The starting design is a 64-residue minibinder set against the leucine-responsive regulatory protein of Alphaproteobacteria. Its structures, and every effect on binding described here, are computed rather than measured.

Target: MDDLDLKILRILQSDSRMTVAEIGKQVGLSSSPCWKRINKLTKDKIIIKHTAILNQKKLGYNLIAFVSIKTANHSEGWLKNFSKKISLMQEVIEFYRMAGDVDYMLKVIVRDIEQYDSFYKKIIEIEGLKEVSSRFSMEMIKNDISVPI

Starting binder: GPKVIKLVYENDDFLLVLDLTREGKNASASVTLKIKSRKSLKKIPKVHKEFAKVLKKFIKEVWQ

This is the structural model for those sequences.
Amino acid sequence: MDDLDLKILRILQSDSRMTVAEIGKQVGLSSSPCWKRINKLTKDKIIIKHTAILNQKKLGYNLIAFVSIKTANHSEGWLKNFSKKISLMQEVIEFYRMAGDVDYMLKVIVRDIEQYDSFYKKIIEIEGLKEVSSRFSMEMIKNDISVPI
Amino acid sequence: GPKVIKLVYENDDFLLVLDLTREGKNASASVTLKIKSRKSLKKIPKVHKEFAKVLKKFIKEVWQ
């Protein structure tokens, strides 16, 4: 990966609707070599997918919770099943295995407390949990999904 | 001083804590469940629903 690839990636992270010709013009490439670079970046899984970023507040998703989980079971089979179950929950938009005093951290987005309560019921039905702690976000000051390249 | 609401329900099987704090424009809200035993966890959803009503009111007041 070279400096031209990085310039292409920066453009795509800010406006992916820009045409190959327009991207090429900004980085000093004609359309064919620019297109070949973008295809290689996609094939190499540097560019994973193209998607839209939505305004969750305008869509009525007004509650963000950060959920810490401590587990009593650390077996590989339990962890695989737990991870699969959490990953299928649409309310969970980020899911991390943590180092330190908690085992997992979830970022949960829901419309309101009623939907959070419904999500919470799904979590507490999972066997092998020792502690579930939710902290509620009061304000989203920054939510930048860009990689700082 | 800060305004604090702390609700605690504890039995032999679990501890549930609602912890709400407001000091001027600063606020925090958390709900923590510690599971002591898997014997009778069916009560957790009922108690949590009651805590959620208090939490809803708090969030509405702070958000406004």

The binder's third strand pairs with the target's strand through backbone hydrogen bonds from A29, V31, L33 and I35 to target F136, S134, V132 and K130. Its helix lies along the target helix bearing I113, D117, Y120 and I124. All edits are to the binder, and residues numbered above 100 are the target's. Each step is compared with the parent sequence, the best design up to that point.

Q: Say whether H48→I raises predicted binding.

A: It doesn't; it lowers it sharply. H48 packs against Y116, D117 and Y120 and hydrogen-bonds to D117, a bond isoleucine's side chain cannot make. The variant has no reliable pose, so its contacts are unknown.

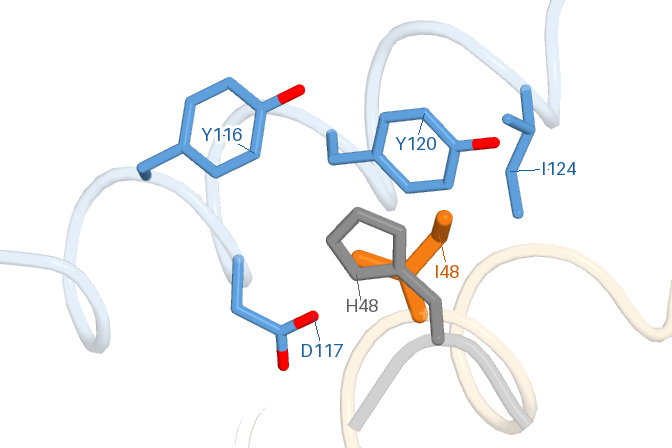
H48→I overlaid on the parent's pose near target Y116, D117, Y120 and I124, with the old side chain gray, the new one orange and target residues blue. In every panel, a dashed line is a polar contact in that particular model; the discussion ignores those that don't recur across predictions.

Q: Does R38→G improve predicted binding to the target?

A: No, it makes it worse. The loop arginine rests against E127, while glycine holds no contact. V31, L33 and P45 each lose a contact too, though I44 and I59 gain one. A more flexible loop may unsettle the fit.

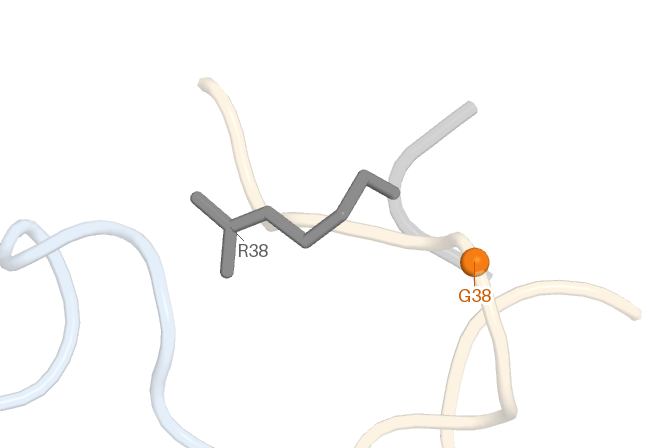
R38→G, with the old binder overlaid on the new pose.

Q: Would A29→L tighten or loosen the modelled grip?

A: Loosen it, by a lot. Both residues pair with and pack against F136, and only K56's packing on E114 is lost. The contacts explain little; leucine may be too bulky here.

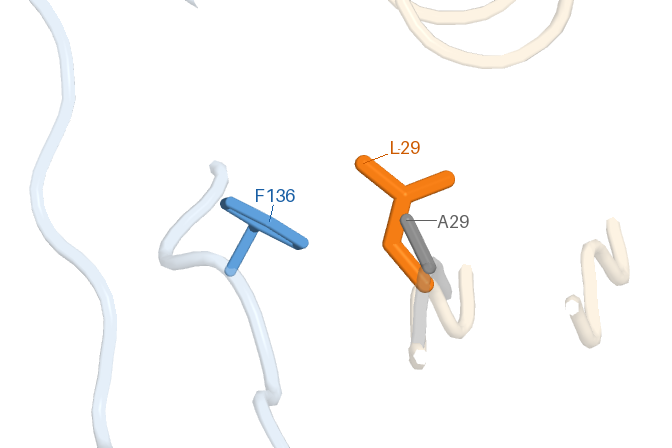
A29→L beside target F136.

Q: Does S30→L/K43→E weaken or strengthen predicted binding?

A: It strengthens it, and this becomes the parent sequence. Position 30 lies against R135 before and after, and helix position 43 has no lasting target contact. H48 gains a hydrogen bond to Y116, while T32 lets go of S133. Neither edit can be credited alone.

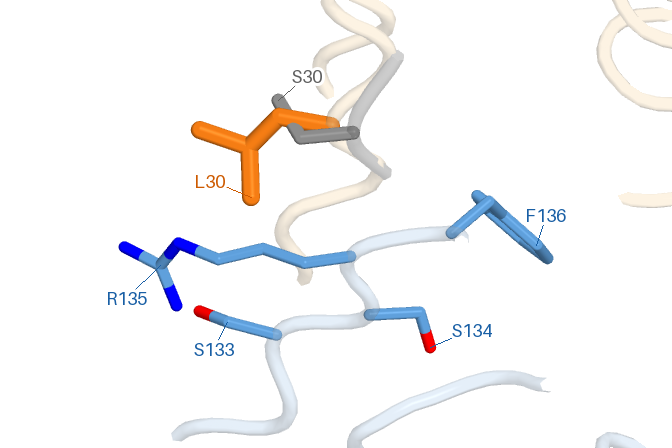
S30→L beside target S133, S134, R135 and F136.

Q: So if I introduce L41→F/I59→V, does predicted binding go down?

A: Yes, it drops. L41 only grazes I124, whereas phenylalanine packs against I124 and E125; position 59 stays on I113. However, R38 loses the hydrogen bonds it makes in this parent to the backbone of E125 and I126, and H48 loses its bond to Y116. The ring may disturb the nearby loop.

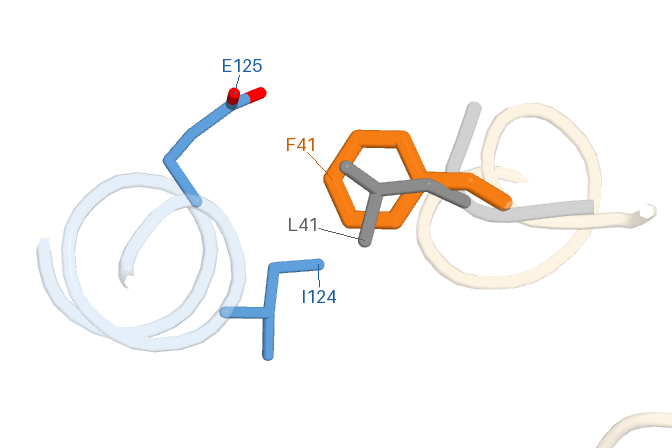
L41→F beside target I124 and E125.

Q: Would H48→W strengthen the binder's predicted grip?

A: No, it weakens it greatly. Tryptophan keeps the packing on Y116, D117 and Y120 and the bond to D117, losing only the bond to Y116. Taken with isoleucine, this suggests the site suits both histidine's compact shape and its polarity.

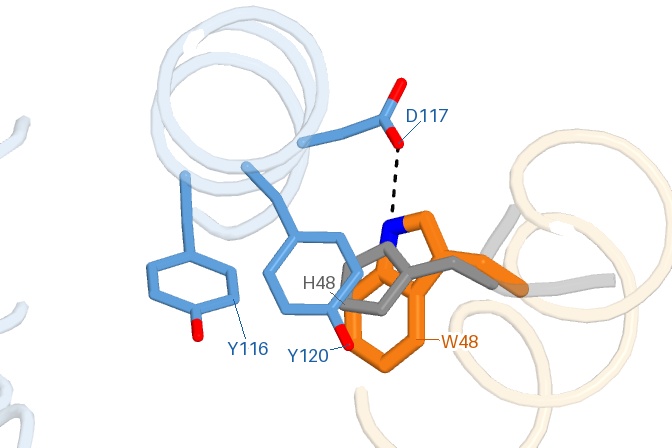
H48→W among target Y116, D117 and Y120.

Q: Say whether L16→W/L30→Y raises predicted binding.

A: It doesn't; it falls steeply. Tryptophan packs against Y120, which L16 only brushes, and tyrosine adds a hydrogen bond to R135. But I59 leaves I113 and H48 loses its bond to Y116. Either large ring could be shifting the fit.

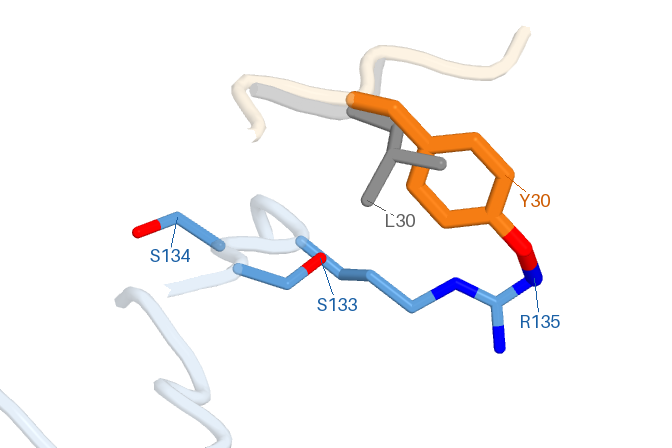
L30→Y beside target S133, S134 and R135.

Q: Does L16→A/R38→F improve predicted binding?

A: No, it makes it much worse. Alanine loses the slight touch on Y120, and phenylalanine trades arginine's backbone bonds for packing on E127, G128 and L129. The H48 bond to Y116 also goes. This step cannot separate the two edits.

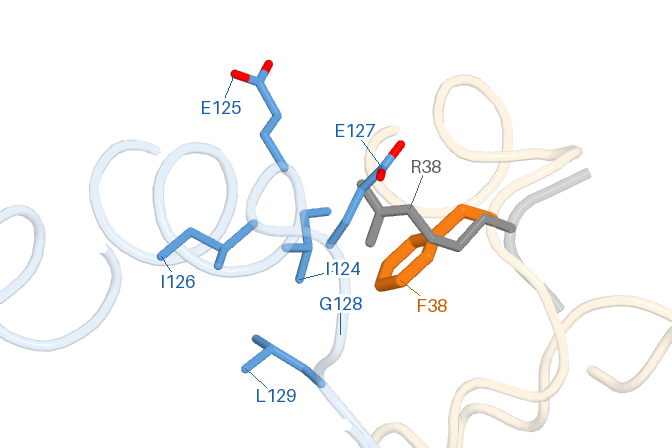
R38→F beside target I124 through L129.

Q: Would V31→I tighten or loosen the modelled grip?

A: Neither, likely. Both residues pair with S134 and pack against F136. Both are also branched, nonpolar and suited to strands, and the extra carbon seems to fit without adding anything.

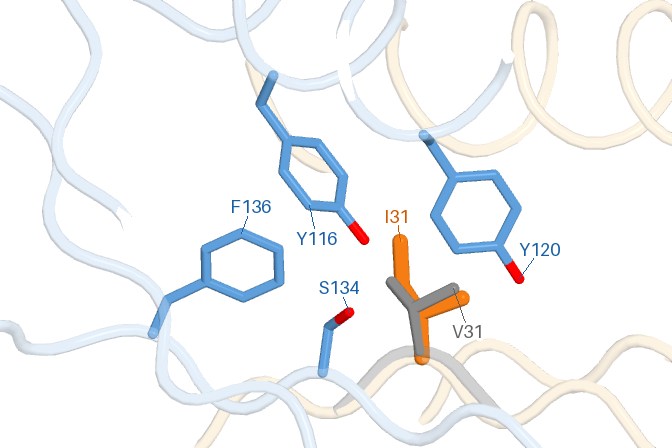
V31→I near target Y116, Y120, S134 and F136.

Q: Does R38→F/H48→N weaken or strengthen predicted binding?

A: It weakens it greatly. Phenylalanine again swaps backbone bonds for packing. Asparagine keeps the bond to D117 and the contact with Y120, but loses Y116 and the packing on D117. The edits are not separated, though it seems a bond to D117 may not replace histidine's whole fit.

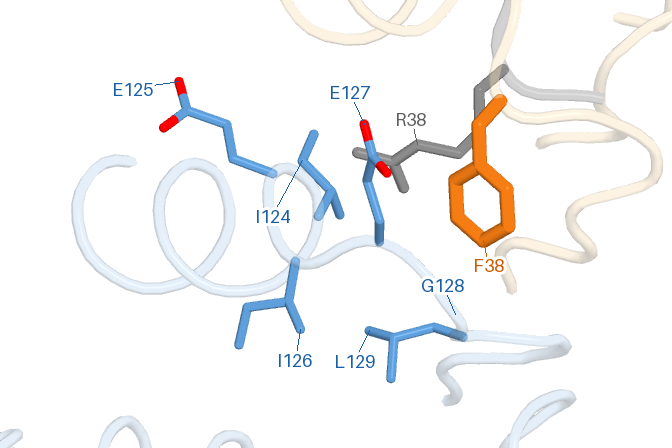
R38→F next to target I124 through L129.

Q: So if I introduce L55→E/I59→V, does predicted binding go down?

A: Yes, it drops. Glutamate still touches I113 and F136, but puts a charge on a nonpolar patch that probably suits leucine better. The shorter valine hardly reaches I113, and H48 loses its bond to Y116. Either edit could be responsible.

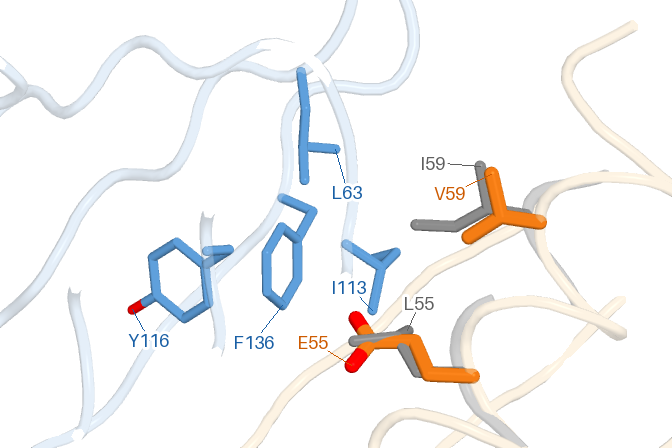
L55→E/I59→V near target L63, I113, Y116 and F136.

Q: Would P2→K strengthen the binder's predicted grip?

A: No, it stays roughly where it was. Neither residue holds on to the target. Elsewhere, binder W63 gains contacts with F136 and S137 while binder V62 leaves M138, to no net effect.

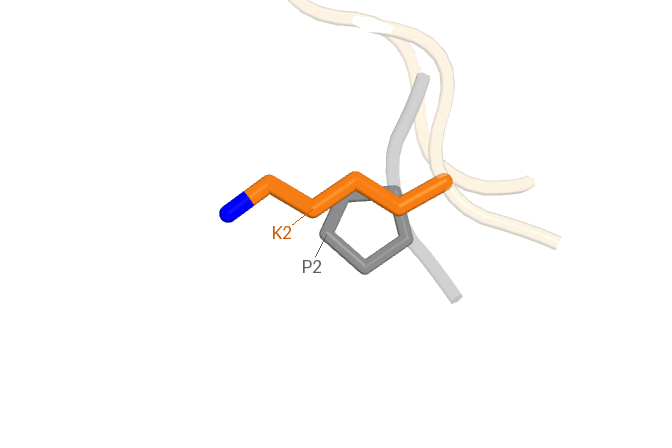
P2→K, with no target residue close enough to show.

Q: Say whether T32→L/R38→F raises predicted binding.

A: It doesn't; binding is flat. Position 32 stays on E131, and phenylalanine gives up the backbone bonds to lie against G128 and L129. Since R38→F is tolerated here, L16→A and H48→N become the likelier causes of the earlier losses, unless T32→L is compensating.

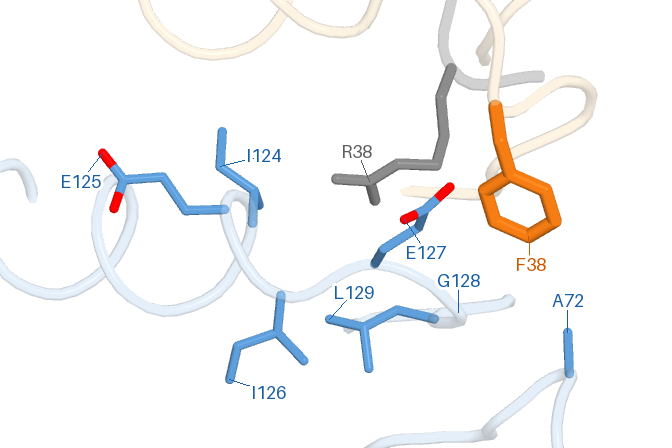
R38→F near target A72 and I124 through L129.

Q: Does L30→A improve predicted binding?

A: No, it's roughly neutral. Alanine still touches R135, and T32 regains its bond to S133. Leucine's bulk therefore seems unnecessary here.

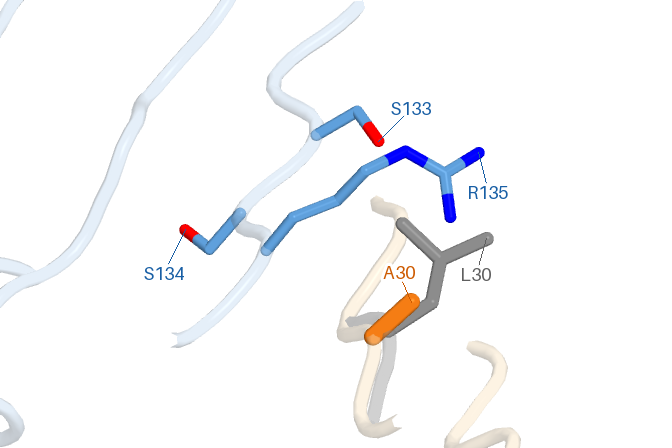
L30→A beside target S133, S134 and R135.

Q: Would L30→Q/I35→Y tighten or loosen the modelled grip?

A: Neither, likely. Glutamine adds hydrogen bonds to S133 and R135. Tyrosine keeps isoleucine's contact with L129 and pairing with K130, and adds a bond to the I124 backbone. H48 loses its bond to Y116, so that loss is not always costly.

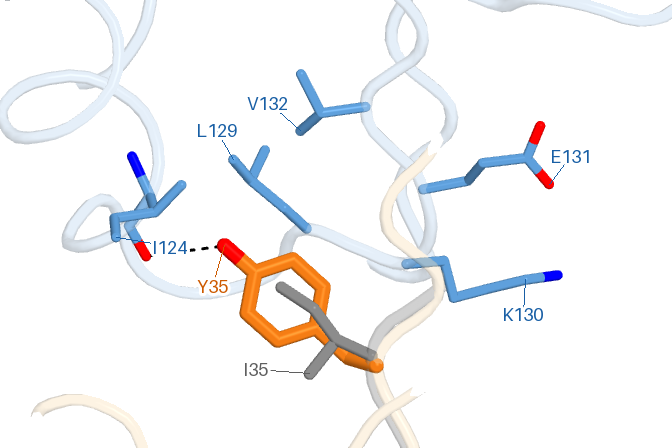
I35→Y near target I124 and L129 through V132.

Q: Does L30→Q alone weaken or strengthen predicted binding?

A: Neither; it's steady. Glutamine keeps the packing on R135 and again bonds to S133 and R135. Such bonds may merely replace ones to water.

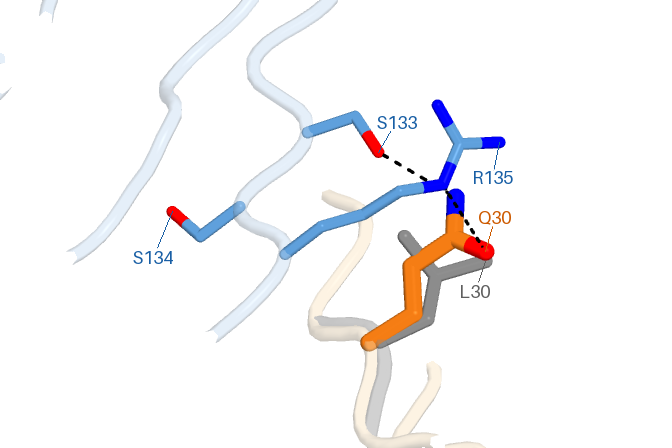
L30→Q beside target S133, S134 and R135.

Q: So if I introduce W63→R, does predicted binding go down?

A: No, it goes up, and this becomes the parent sequence. Tryptophan packs against S137 and M138, whereas arginine hydrogen-bonds to the backbone of target N62. A long, flexible donor may suit the end of the binder's helix better than a bulky ring.

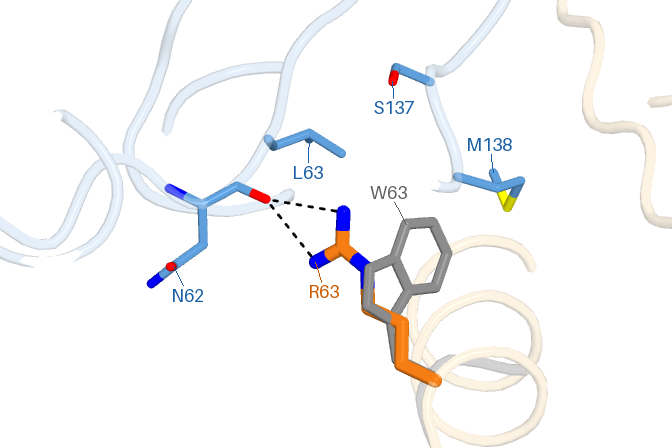
W63→R near target N62, L63, S137 and M138.

Q: Would F51→D strengthen the binder's predicted grip?

A: No, it stays about level. Neither residue at this helix position keeps a target contact, which may be why so drastic a change passes. Whether the binder would fold as well is a separate matter.

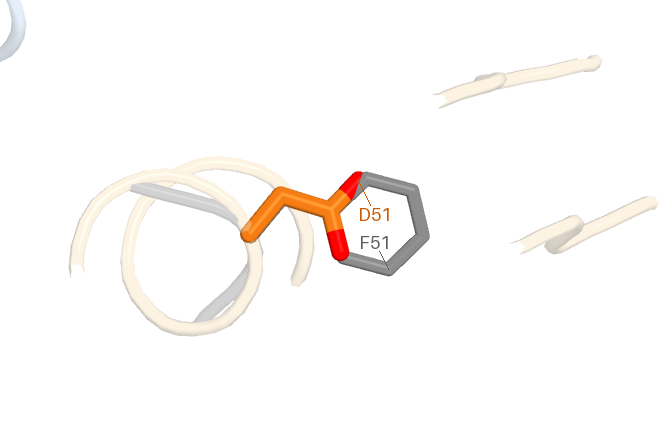
F51→D, with no target residue close enough to show.

The best design carries S30→L/K43→E/W63→R. It is predicted to bind far better than the start, and its interface is modelled with confidence.

Final binder: GPKVIKLVYENDDFLLVLDLTREGKNASALVTLKIKSRKSLKEIPKVHKEFAKVLKKFIKEVRQ

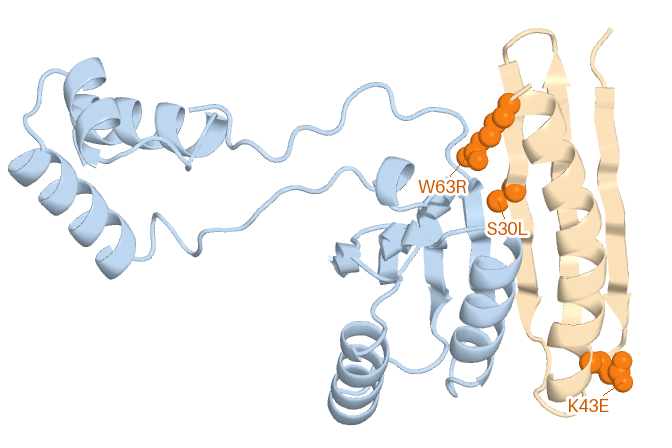
The final complex, with the target pale blue, the binder pale orange and side chains that differ from the start as orange spheres.

The predictions favor a binder that pairs its strand with target K130 through F136, using a small alanine at 29 and a branched nonpolar residue at 31. Position 30 accepts leucine, alanine or glutamine. On the helix, they favor histidine at 48 against Y116, D117 and Y120, and the retained L55 and I59 over the nonpolar patch around I113, with K56 forming a salt bridge to E114. Arginine is favored at 63, reaching the backbone of target N62. It also serves at 38, where phenylalanine can be tolerated.

They argue against replacing H48, enlarging A29 or putting glycine at 38. Less certainly, since these edits come in pairs, they discourage changing L16, adding rings at 30 or 41, charging 55 and shortening 59. Extra contacts alone do not promise better predicted binding.